# Point mutations in a minibinder against a phosphatase

The target is a phosphatase, or possibly one domain of it.

Target sequence: MSGFFKRFFSGREVPGVRLIVFDFDGTLVDTKELLLRIVSGHLAKFNISMTKNLIISFGNAPLKDYISAAGMKRDFVRSVSASINSDFIAEHKKVKPCADLQAVEKISARKVIVSNNNTYFIEKTLNYLHAEFFEKVYGSDKFRDKVHAIKSLCRKYRVSPGEVIYVADKVIDVRIAREVGCYSVIVSNKSSWSTHAEVAKEKPDYLIRSLGNLPLVIDSINMKQLSVV

Starting binder sequence: GPTVEELLEILREALEADPDVQVESMEVIGEDRKGRHVVRSDLIITDDSGKKSDYYAVATVDAEGRSEIHALKEREPQ

A model of the two together, with the target as the first chain:
């Protein structure tokens, strides 16, 4: 065996990634068409059309804030939000997994979900998909914004931001990770809300096509932390 | 500049410069912040006793063909 490869066998791997925070819609599950159909149907009852700008911004904020920004009258925001969430839950068995979702199970780092979708919908969907391999689910009912939520998780899990990966699929997610100071790993495929070109411009730490490649990214980060320079 | 195929061939030749290393396959799995290709290479490595084992390496390759290996791990036998 050559000296080049001997340093990899004699070097000790030290885990650099201790916590992985996942977005849900478009990252772990393919829900774009389903969620837009349900939301569009409810908004249409109030003569609110799903414009390109509304479609692009879906999921960037909790549902109540989204439909309020879309022009829903204040008196109806709460009731319409509740009806939309009820439909999400009722149709959770139509949700399909993103490519290679099951690869996430074998990852040994601690895994949590932080999502602007409702906690109960996420939990029902994970149960249906046999994908209950996350330590905790934080839906929009559990936090106010993702940057503060992830920073709070760093304190709770006693990890620094440099030991965290944020796995997601949108342009805004690269910016969230940057503000937290953690790694951004963007999954870009047909299930994703942002296009490959859009997210590449934001220069995430890694841009991959499926969750199946996430373990390889973790390996690369862990080996870098051995300080073999 | 070189094509992706040409960049992968440079990486293959660098790995196979070690006579104990055979590259079985290479796949671009993504890119990093610097725009480098992230490449998985499936390898067969022969140890000092002549035993062959399956490995994979994760490397980055820039547009000029410079590479850095970030991980090397043994695969589970099938």
């Amino acid at each position: 065996m050559s000296g080049f490869f001997k340093r990899f066998f004699s070097g000790r791997e030290v885990p650099g990634v201790r916590l992985i925070v996942f977005d849900f819609d478009g990252t772990l599950v393919d829900t774009k068409e389903l969620l837009l159909r349900i939301v569009s149907g409810h908004l249409a009852k109030f003569n609110i059309s799903m414009t390109k700008n509304l479609i692009i911004s879906f999921g960037n904020a909790p549902l109540k804030d989204y439909i309020s920004a879309a022009g829903m009258k204040r008196d109806f925001v709460r009731s319409v939000s509740a009806s939309i969430n009820s439909d999400f839950i009722a149709e959770h068995k139509k949700v399909k997994p993103c490519a290679d979702l099951q690869a996430v199970e074998k990852i040994s780092a601690r895994k949590v979900i932080v999502s602007n979708n409702n906690t109960y919908f996420i939990e029902k969907t994970l149960n249906y998909l046999h994908a209950e391999f996350f330590e905790k689910v934080y839906g929009s009912d559990k936090f106010r914004d993702k940057v503060h939520a992830i920073k709070s998780l760093c304190r709770k899990y006693r990890v620094s931001p440099g030991e965290v990966i944020y796995v997601a699929d949108k342009v805004i997610d690269v910016r969230i990770a940057r503000e937290v100071g953690c790694y951004s790993v963007i999954v870009s495929n047909k299930s994703s809300w942002s296009t490959h070109a859009e997210v590449a411009k934001e220069k995430p730490d890694y841009l991959i096509r499926s969750l199946g490649n996430l373990p390889l990214v973790i390996d690369s980060i862990n080996m870098k932390q051995l300080s073999v320079v | 500049g070189p094509t992706v195929e040409e960049l992968l061939e440079i990486l293959r030749e660098a790995l196979e410069a070690d006579p104990d290393v055979q590259v079985e396959s290479m796949e671009v799995i993504g890119e990093d912040r610097k725009g480098r290709h992230v490449v998985r290479s499936d390898l067969i490595i022969t140890d000092d006793s002549g035993k062959k084992s399956d490995y994979y390496a994760v490397a980055t390759v820039d547009a000029e063909g410079r590479s850095e290996i970030h991980a090397l791990k043994e695969r589970e036998p099938q």

All structures and binding outcomes below are predictions from computed models of the complex, not measurements.

## 1. Ser49→Ala

Ser49 lies in a binder loop and has no persistent contact with the target. With Ser49→Ala, predicted binding stays about where it was. Alanine makes no lasting contact either, so the lost hydroxyl probably contributes little to the interface. The starting design remains the running best.

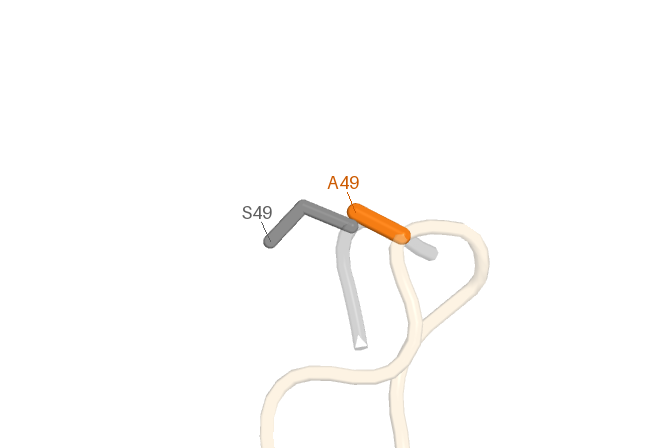
Ser49→Ala, with the old side chain gray and the new one orange; target residues, blue in the close-ups, are too distant to appear here. The close-ups each come from a single predicted structure, whose polar contacts are dashed; the text counts only contacts that most of the models share.

## 2. Asp32→Glu

Asp32, in the binder's first strand, rests against target Tyr206. The binding outlook for Asp32→Glu is predicted to be strongly negative. The mutant cannot be placed reliably on the target. Since the charge is unchanged, the extra methylene is the likely problem, suggesting a close fit beside the tyrosine. Asp32 is kept.

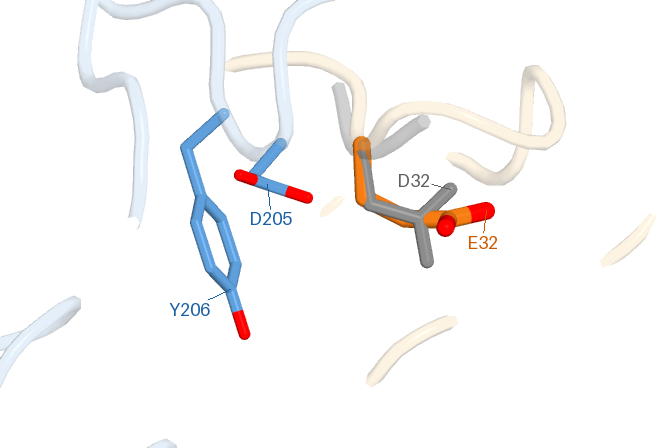
Asp32→Glu, overlaid on the earlier design's pose, with target Asp205 and Tyr206.

## 3. Leu72→Gln

Leu72, in the binder's fourth strand, nestles among target Phe5, Phe8 and Phe9. If Leu72→Gln is engineered into the binder, the target is expected to find it a far looser partner. No dependable binding geometry emerges. A polar amide is probably a poor match for three aromatic rings, which offer little to replace its hydrogen bonds with water. The mutation is dropped.

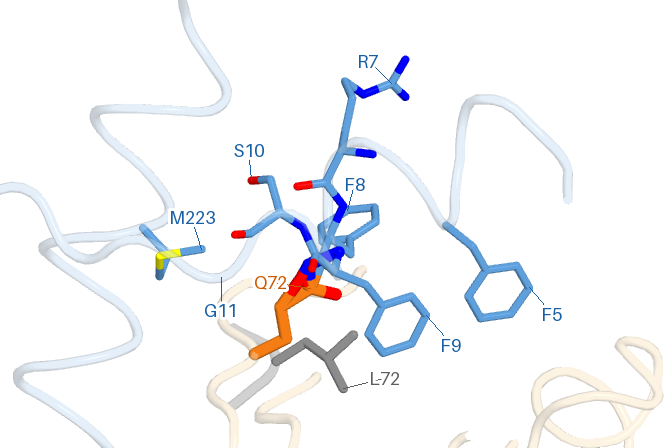
Leu72→Gln, with target residues including Phe5, Phe8 and Phe9.

## 4. Arg33→Glu

Binder loop residue Arg33 lies against target Lys203 and Asp205, forms a salt bridge with Asp205, and makes backbone-to-backbone hydrogen bonds with Pro204 and Asp205. If we introduce Arg33→Glu, the prediction is much looser binding. The binder's placement becomes uncertain. Reversing the charge would turn attraction to Asp205 into repulsion, which may also unsettle the backbone pairing. Arg33 stays.

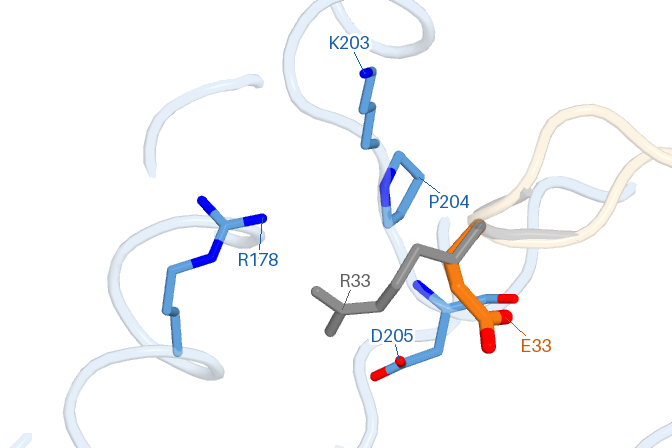
Arg33→Glu, overlaid on the earlier design's pose, with target Arg178, Lys203, Pro204 and Asp205.

## 5. Ile69→Pro

Ile69, in the binder's fourth strand, contacts target Phe4 and Phe8. Carrying Ile69→Pro, the binder is about level with the running best in predicted binding. Proline sits against target Arg7 and Phe8, while binder Leu11 and Leu15 pick up Phe4 and binder Ile45 reaches target Phe5. Proline usually suits strands poorly, but this redistributed nonpolar packing may compensate. The mutation is not adopted.

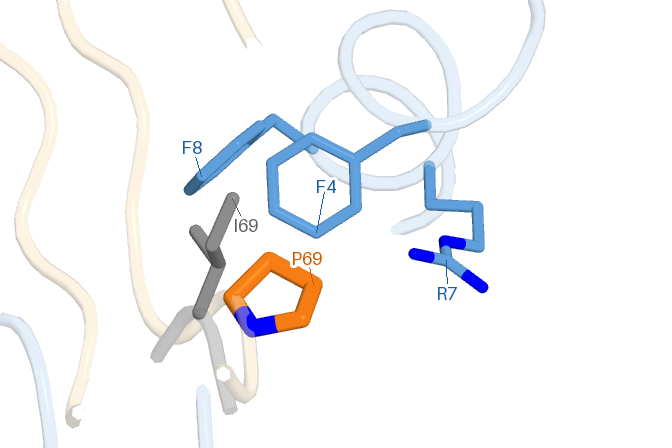
Ile69→Pro, with target Phe4, Arg7 and Phe8.

## 6. Val21→Phe

Val21, in the binder's first strand, touches target Phe5. With Val21→Phe, predicted binding goes down. The model gives no trustworthy arrangement of the two chains. Both side chains are hydrophobic, so the likely difficulty is fitting a larger one into the space beside Phe5. Val21 is retained.

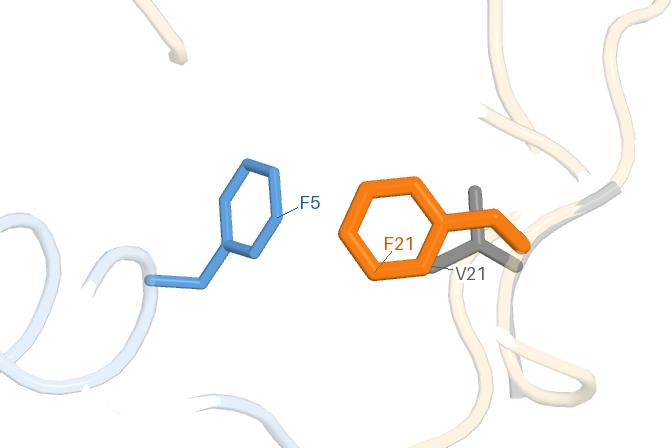
Val21→Phe, with target Phe5.

## 7. Arg33→Leu

Binder Arg33 meets the target's Lys203 to Asp205 loop through packing, backbone hydrogen bonds and a salt bridge. The computed binding outlook for Arg33→Leu is strongly negative. The complex has no well-defined geometry. Leucine brings no opposing charge yet fares badly, as glutamate does, which suggests that losing arginine's reach and its pairing with Asp205 is costly in itself. The mutation is discarded.

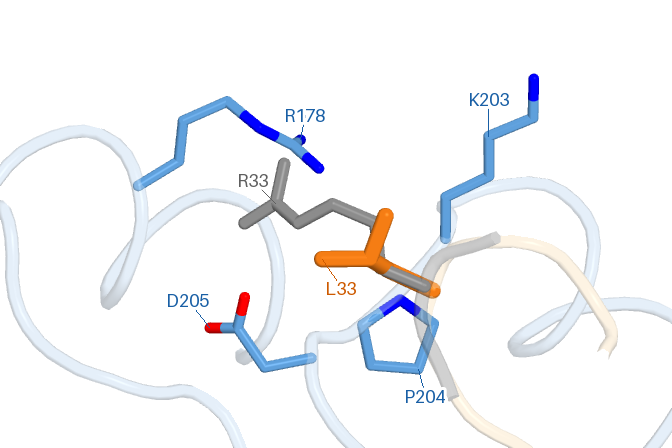
Arg33→Leu, with target Arg178, Lys203, Pro204 and Asp205.

## 8. Lys73→Ile

Lys73, in the binder's fourth strand, forms salt bridges with target Glu13 and Asp219 and lies against the latter. With Lys73→Ile built in, the binder is predicted to be a looser partner for the target. Isoleucine only grazes target Asp219 and Met223. A short, uncharged side chain cannot pair with either carboxylate, which probably explains the decline. Lys73 is kept.

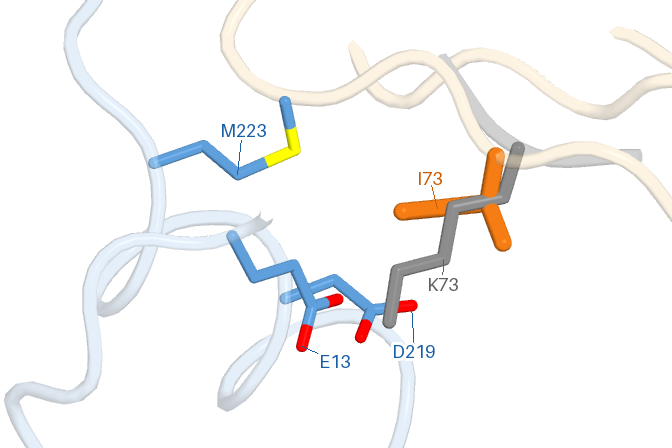
Lys73→Ile, with target Glu13, Asp219 and Met223.

## 9. Tyr55→Arg

Tyr55, in the binder's third strand, leans on target Phe9. If we introduce Tyr55→Arg, we see looser binding in the model. The mutant's position is too uncertain for contacts to be assigned. An aromatic ring plausibly covers Phe9 better than a flexible, charged side chain that favors water. The running best is unchanged.

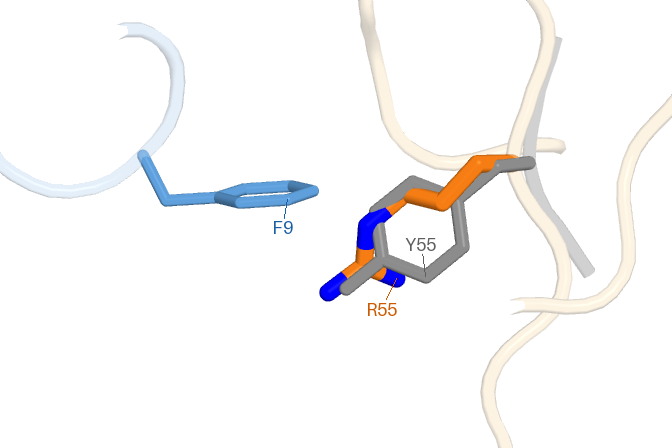
Tyr55→Arg, with target Phe9.

## 10. Glu13→Arg

The binder's own Glu13, in its first helix, makes no sustained contact with the target. Carrying Glu13→Arg, the binder is impaired in predicted binding relative to the running best. Arginine also forms no stable contact, so the interface contacts do not explain the result. An indirect effect on the helix or on overall charge is possible. The mutation is not carried forward.

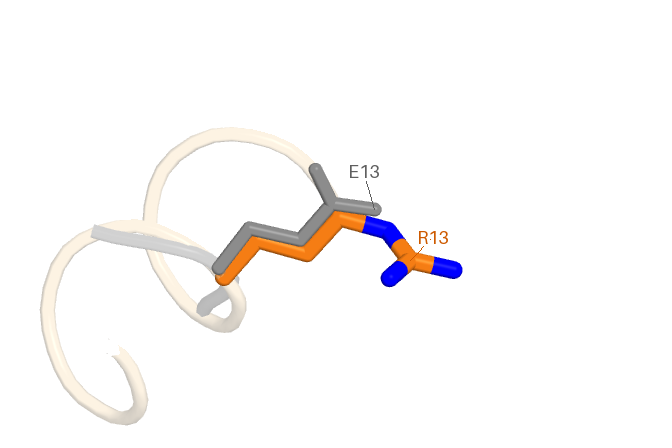
Binder Glu13→Arg, with no target residue near enough to draw.

## 11. His70→Arg

His70, in the binder's fourth strand, sits against target Ser220. With His70→Arg, predicted binding holds roughly steady. Arginine keeps the Ser220 contact and adds no other. The position probably has enough room and solvent exposure to accept a long, charged side chain without benefiting from it. His70 remains in place.

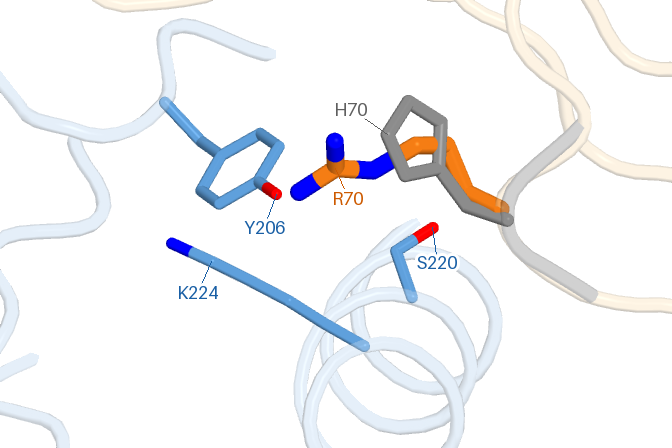
His70→Arg, with target Tyr206, Ser220 and Lys224.

## 12. His70→Gln

This mutant exchanges the ring of binder His70, which adjoins target Ser220, for an amide. The modeled binding outlook for His70→Gln is essentially neutral. Glutamine preserves the Ser220 contact and adds a hydrogen bond to target Tyr206. That bond may simply replace one with water, giving little net gain at a tolerant position. The mutation is not taken up.

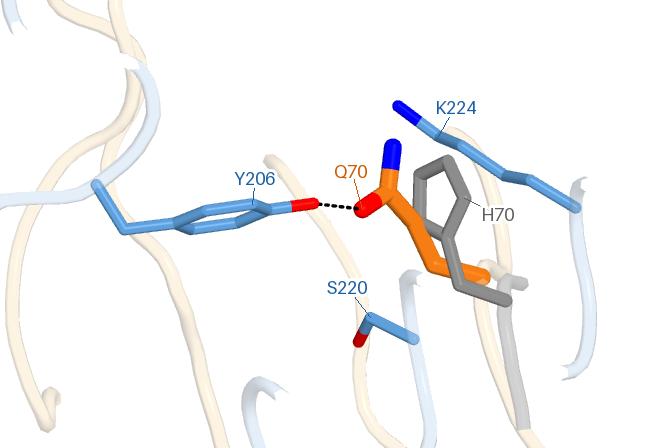
His70→Gln, with target Tyr206, Ser220 and Lys224.

## 13. Val58→Pro

Val58, in the binder's third strand, contacts target Leu216, as do binder Ile29, Arg40 and Tyr56. If Val58→Pro is engineered in, the target is expected to find the binder a much looser partner. No reliable bound arrangement is found. Proline lacks a backbone amide hydrogen and restricts the chain's geometry, so it may distort the sheet that presents these residues to Leu216. Val58 stays.

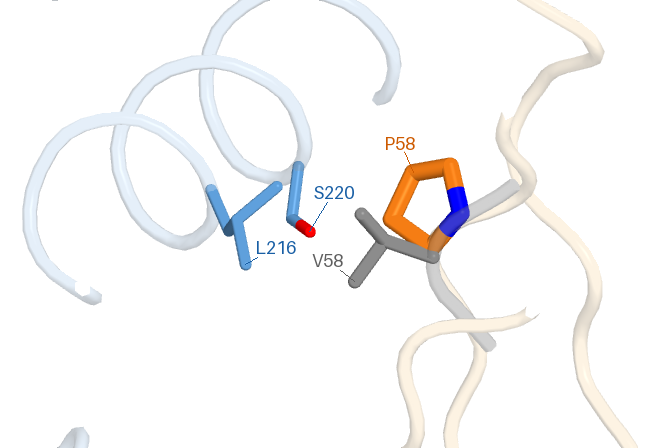
Val58→Pro, overlaid on the earlier design's pose, with target Leu216 and Ser220.

## 14. Lys73→His

Binder Lys73 pairs its positive charge with target Glu13 and Asp219. If we introduce Lys73→His, computed binding becomes far looser. The model cannot settle on a placement for the binder. Histidine is shorter than lysine and mostly uncharged at neutral pH, so, like isoleucine, it probably forfeits the salt bridges. The contacts do not show why its penalty is larger. The mutation is dropped.

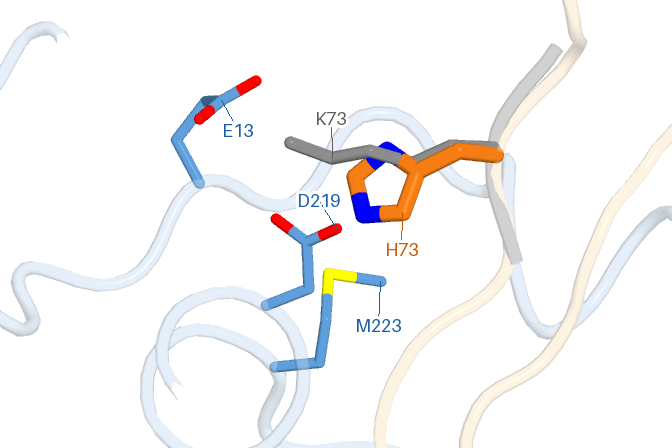
Lys73→His, with target Glu13, Asp219 and Met223.

## 15. Val21→Ile

Binder Val21 presents a small, branched side chain to target Phe5. Carrying Val21→Ile, the binder is predicted to be greatly impaired in binding compared with the running best. Its orientation on the target is unresolved. Both larger replacements fare poorly, suggesting a tight space, although size alone cannot explain why one added carbon costs more than a phenyl ring. Val21 is again retained.

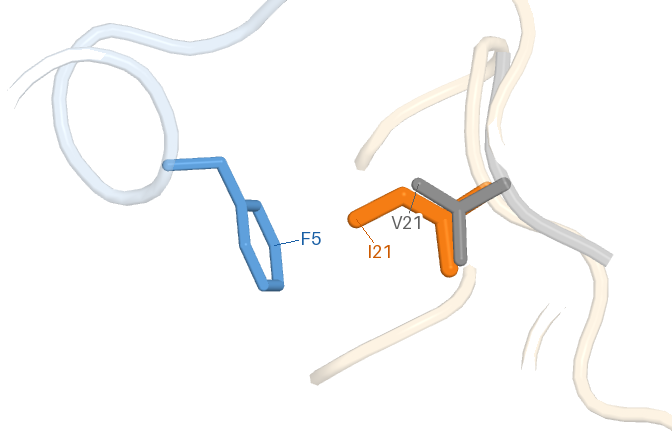
Val21→Ile, with target Phe5.

## 16. Ile69→Val

Binder Ile69 lies against target Phe4 and Phe8 from the fourth strand. With Ile69→Val, predicted binding goes up. Valine keeps both aromatic contacts and gains a backbone hydrogen bond to target Arg7. Elsewhere, binder Val28 gains a backbone hydrogen bond to target Arg209, and binder Lys73 now contacts target Met223.

Valine favors strands and is slightly smaller than isoleucine, so it may let the sheet seat more closely without the backbone constraints of proline. This mutant becomes the running best.

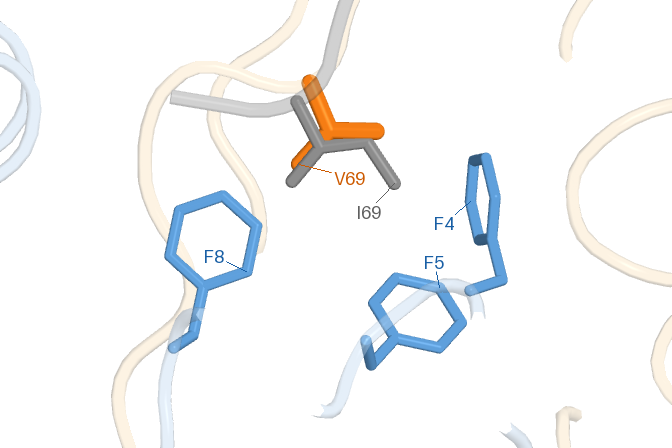
Ile69→Val, with target Phe4, Phe5 and Phe8.

## 17. Glu6→Gln

Glu6, in the binder's first helix, has no lasting contact with the target. Added to the Val69 design, Glu6→Gln has a positive predicted binding outlook. Glutamine makes no persistent contact either, and the hydrogen bond from binder Val28 to target Arg209 disappears, so the contacts do not account for the gain. Removing a negative charge may act indirectly on the helix or on longer-range electrostatics. The double mutant becomes the running best.

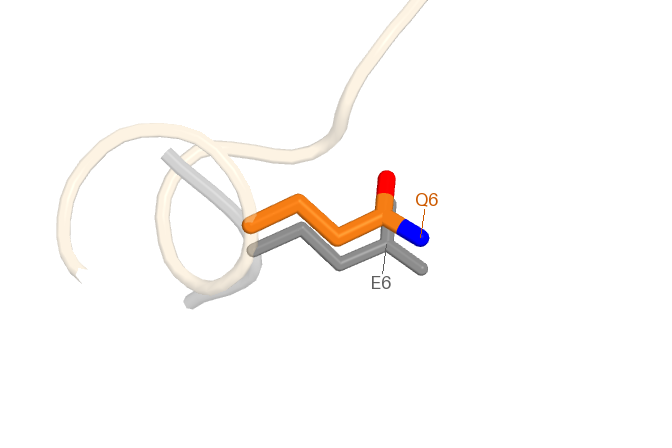
Glu6→Gln, with no target residue near enough to draw.

## 18. Leu72→Val

In the running best, binder Leu72 still spans target Phe5, Phe8 and Phe9. With Leu72→Val engineered in, the binder is modeled as a looser partner. Valine keeps Phe5 and Phe8 but loses Phe9, and binder Leu15 loses target Phe4. Binder Ile29 gains a backbone hydrogen bond to target Asn213 and binder Ala71 meets target Met223, apparently without making up the difference. Together with the glutamine mutant, this suggests that position 72 needs both nonpolar character and leucine's reach. Leu72 is kept.

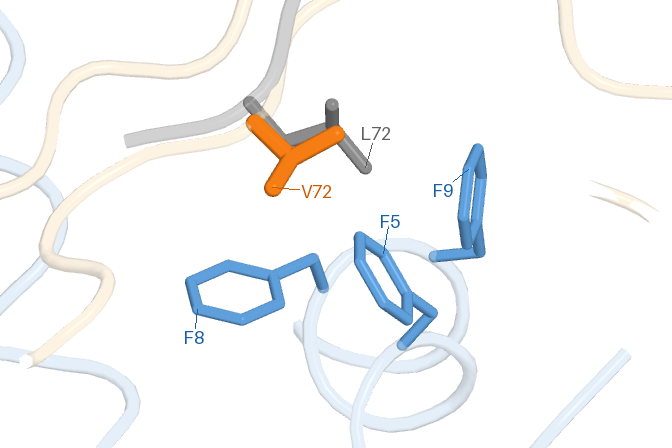
Leu72→Val, with target Phe5, Phe8 and Phe9.

## Final design and target preferences

The best design overall carries Glu6→Gln and Ile69→Val. It is predicted to bind far better than the starting design, with a confidently modeled interface.

Final binder sequence: GPTVEQLLEILREALEADPDVQVESMEVIGEDRKGRHVVRSDLIITDDSGKKSDYYAVATVDAEGRSEVHALKEREPQ

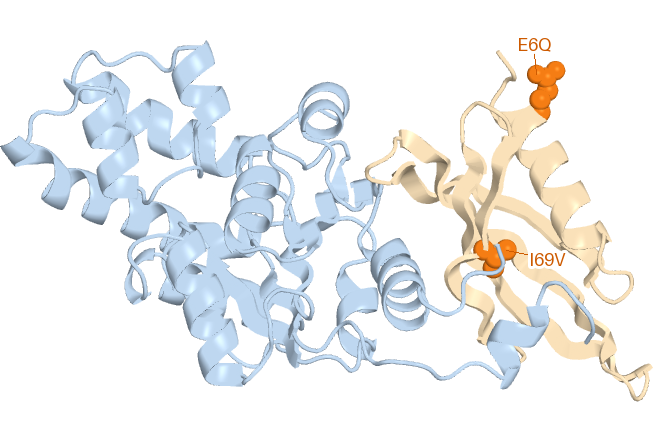
The whole final complex, with the target pale blue, the binder pale orange and the changed side chains, Gln6 and Val69, as orange spheres.

The predictions favor a binder that covers target Phe4, Phe5, Phe8 and Phe9 with closely fitted hydrophobic side chains. Among the variants tested, that means valine at binder positions 21 and 69, leucine at 72 and aromatic tyrosine at 55, with Leu15 also contacting the patch. A second patch centers on target Leu216, met by binder Ile29, Arg40, Tyr56 and Val58, of which only Val58 is probed here.

Around these patches, the models favor long, positive side chains at binder positions 33 and 73, facing target Asp205 and Asp219 respectively, and a short aspartate at 32 beside target Tyr206. Binder Glu31 and Arg33 also pair their backbones with the target's Pro204 to Leu207 segment. Position 70 accepts histidine, arginine or glutamine, and position 49 serine or alanine. Away from the interface, glutamine is preferred to glutamate at 6, for reasons that remain unclear.

The predictions argue against larger side chains at binder positions 21 and 32, a polar or shorter one at 72, loss of positive charge at 33 or 73, arginine at 13 or 55, and proline at 58.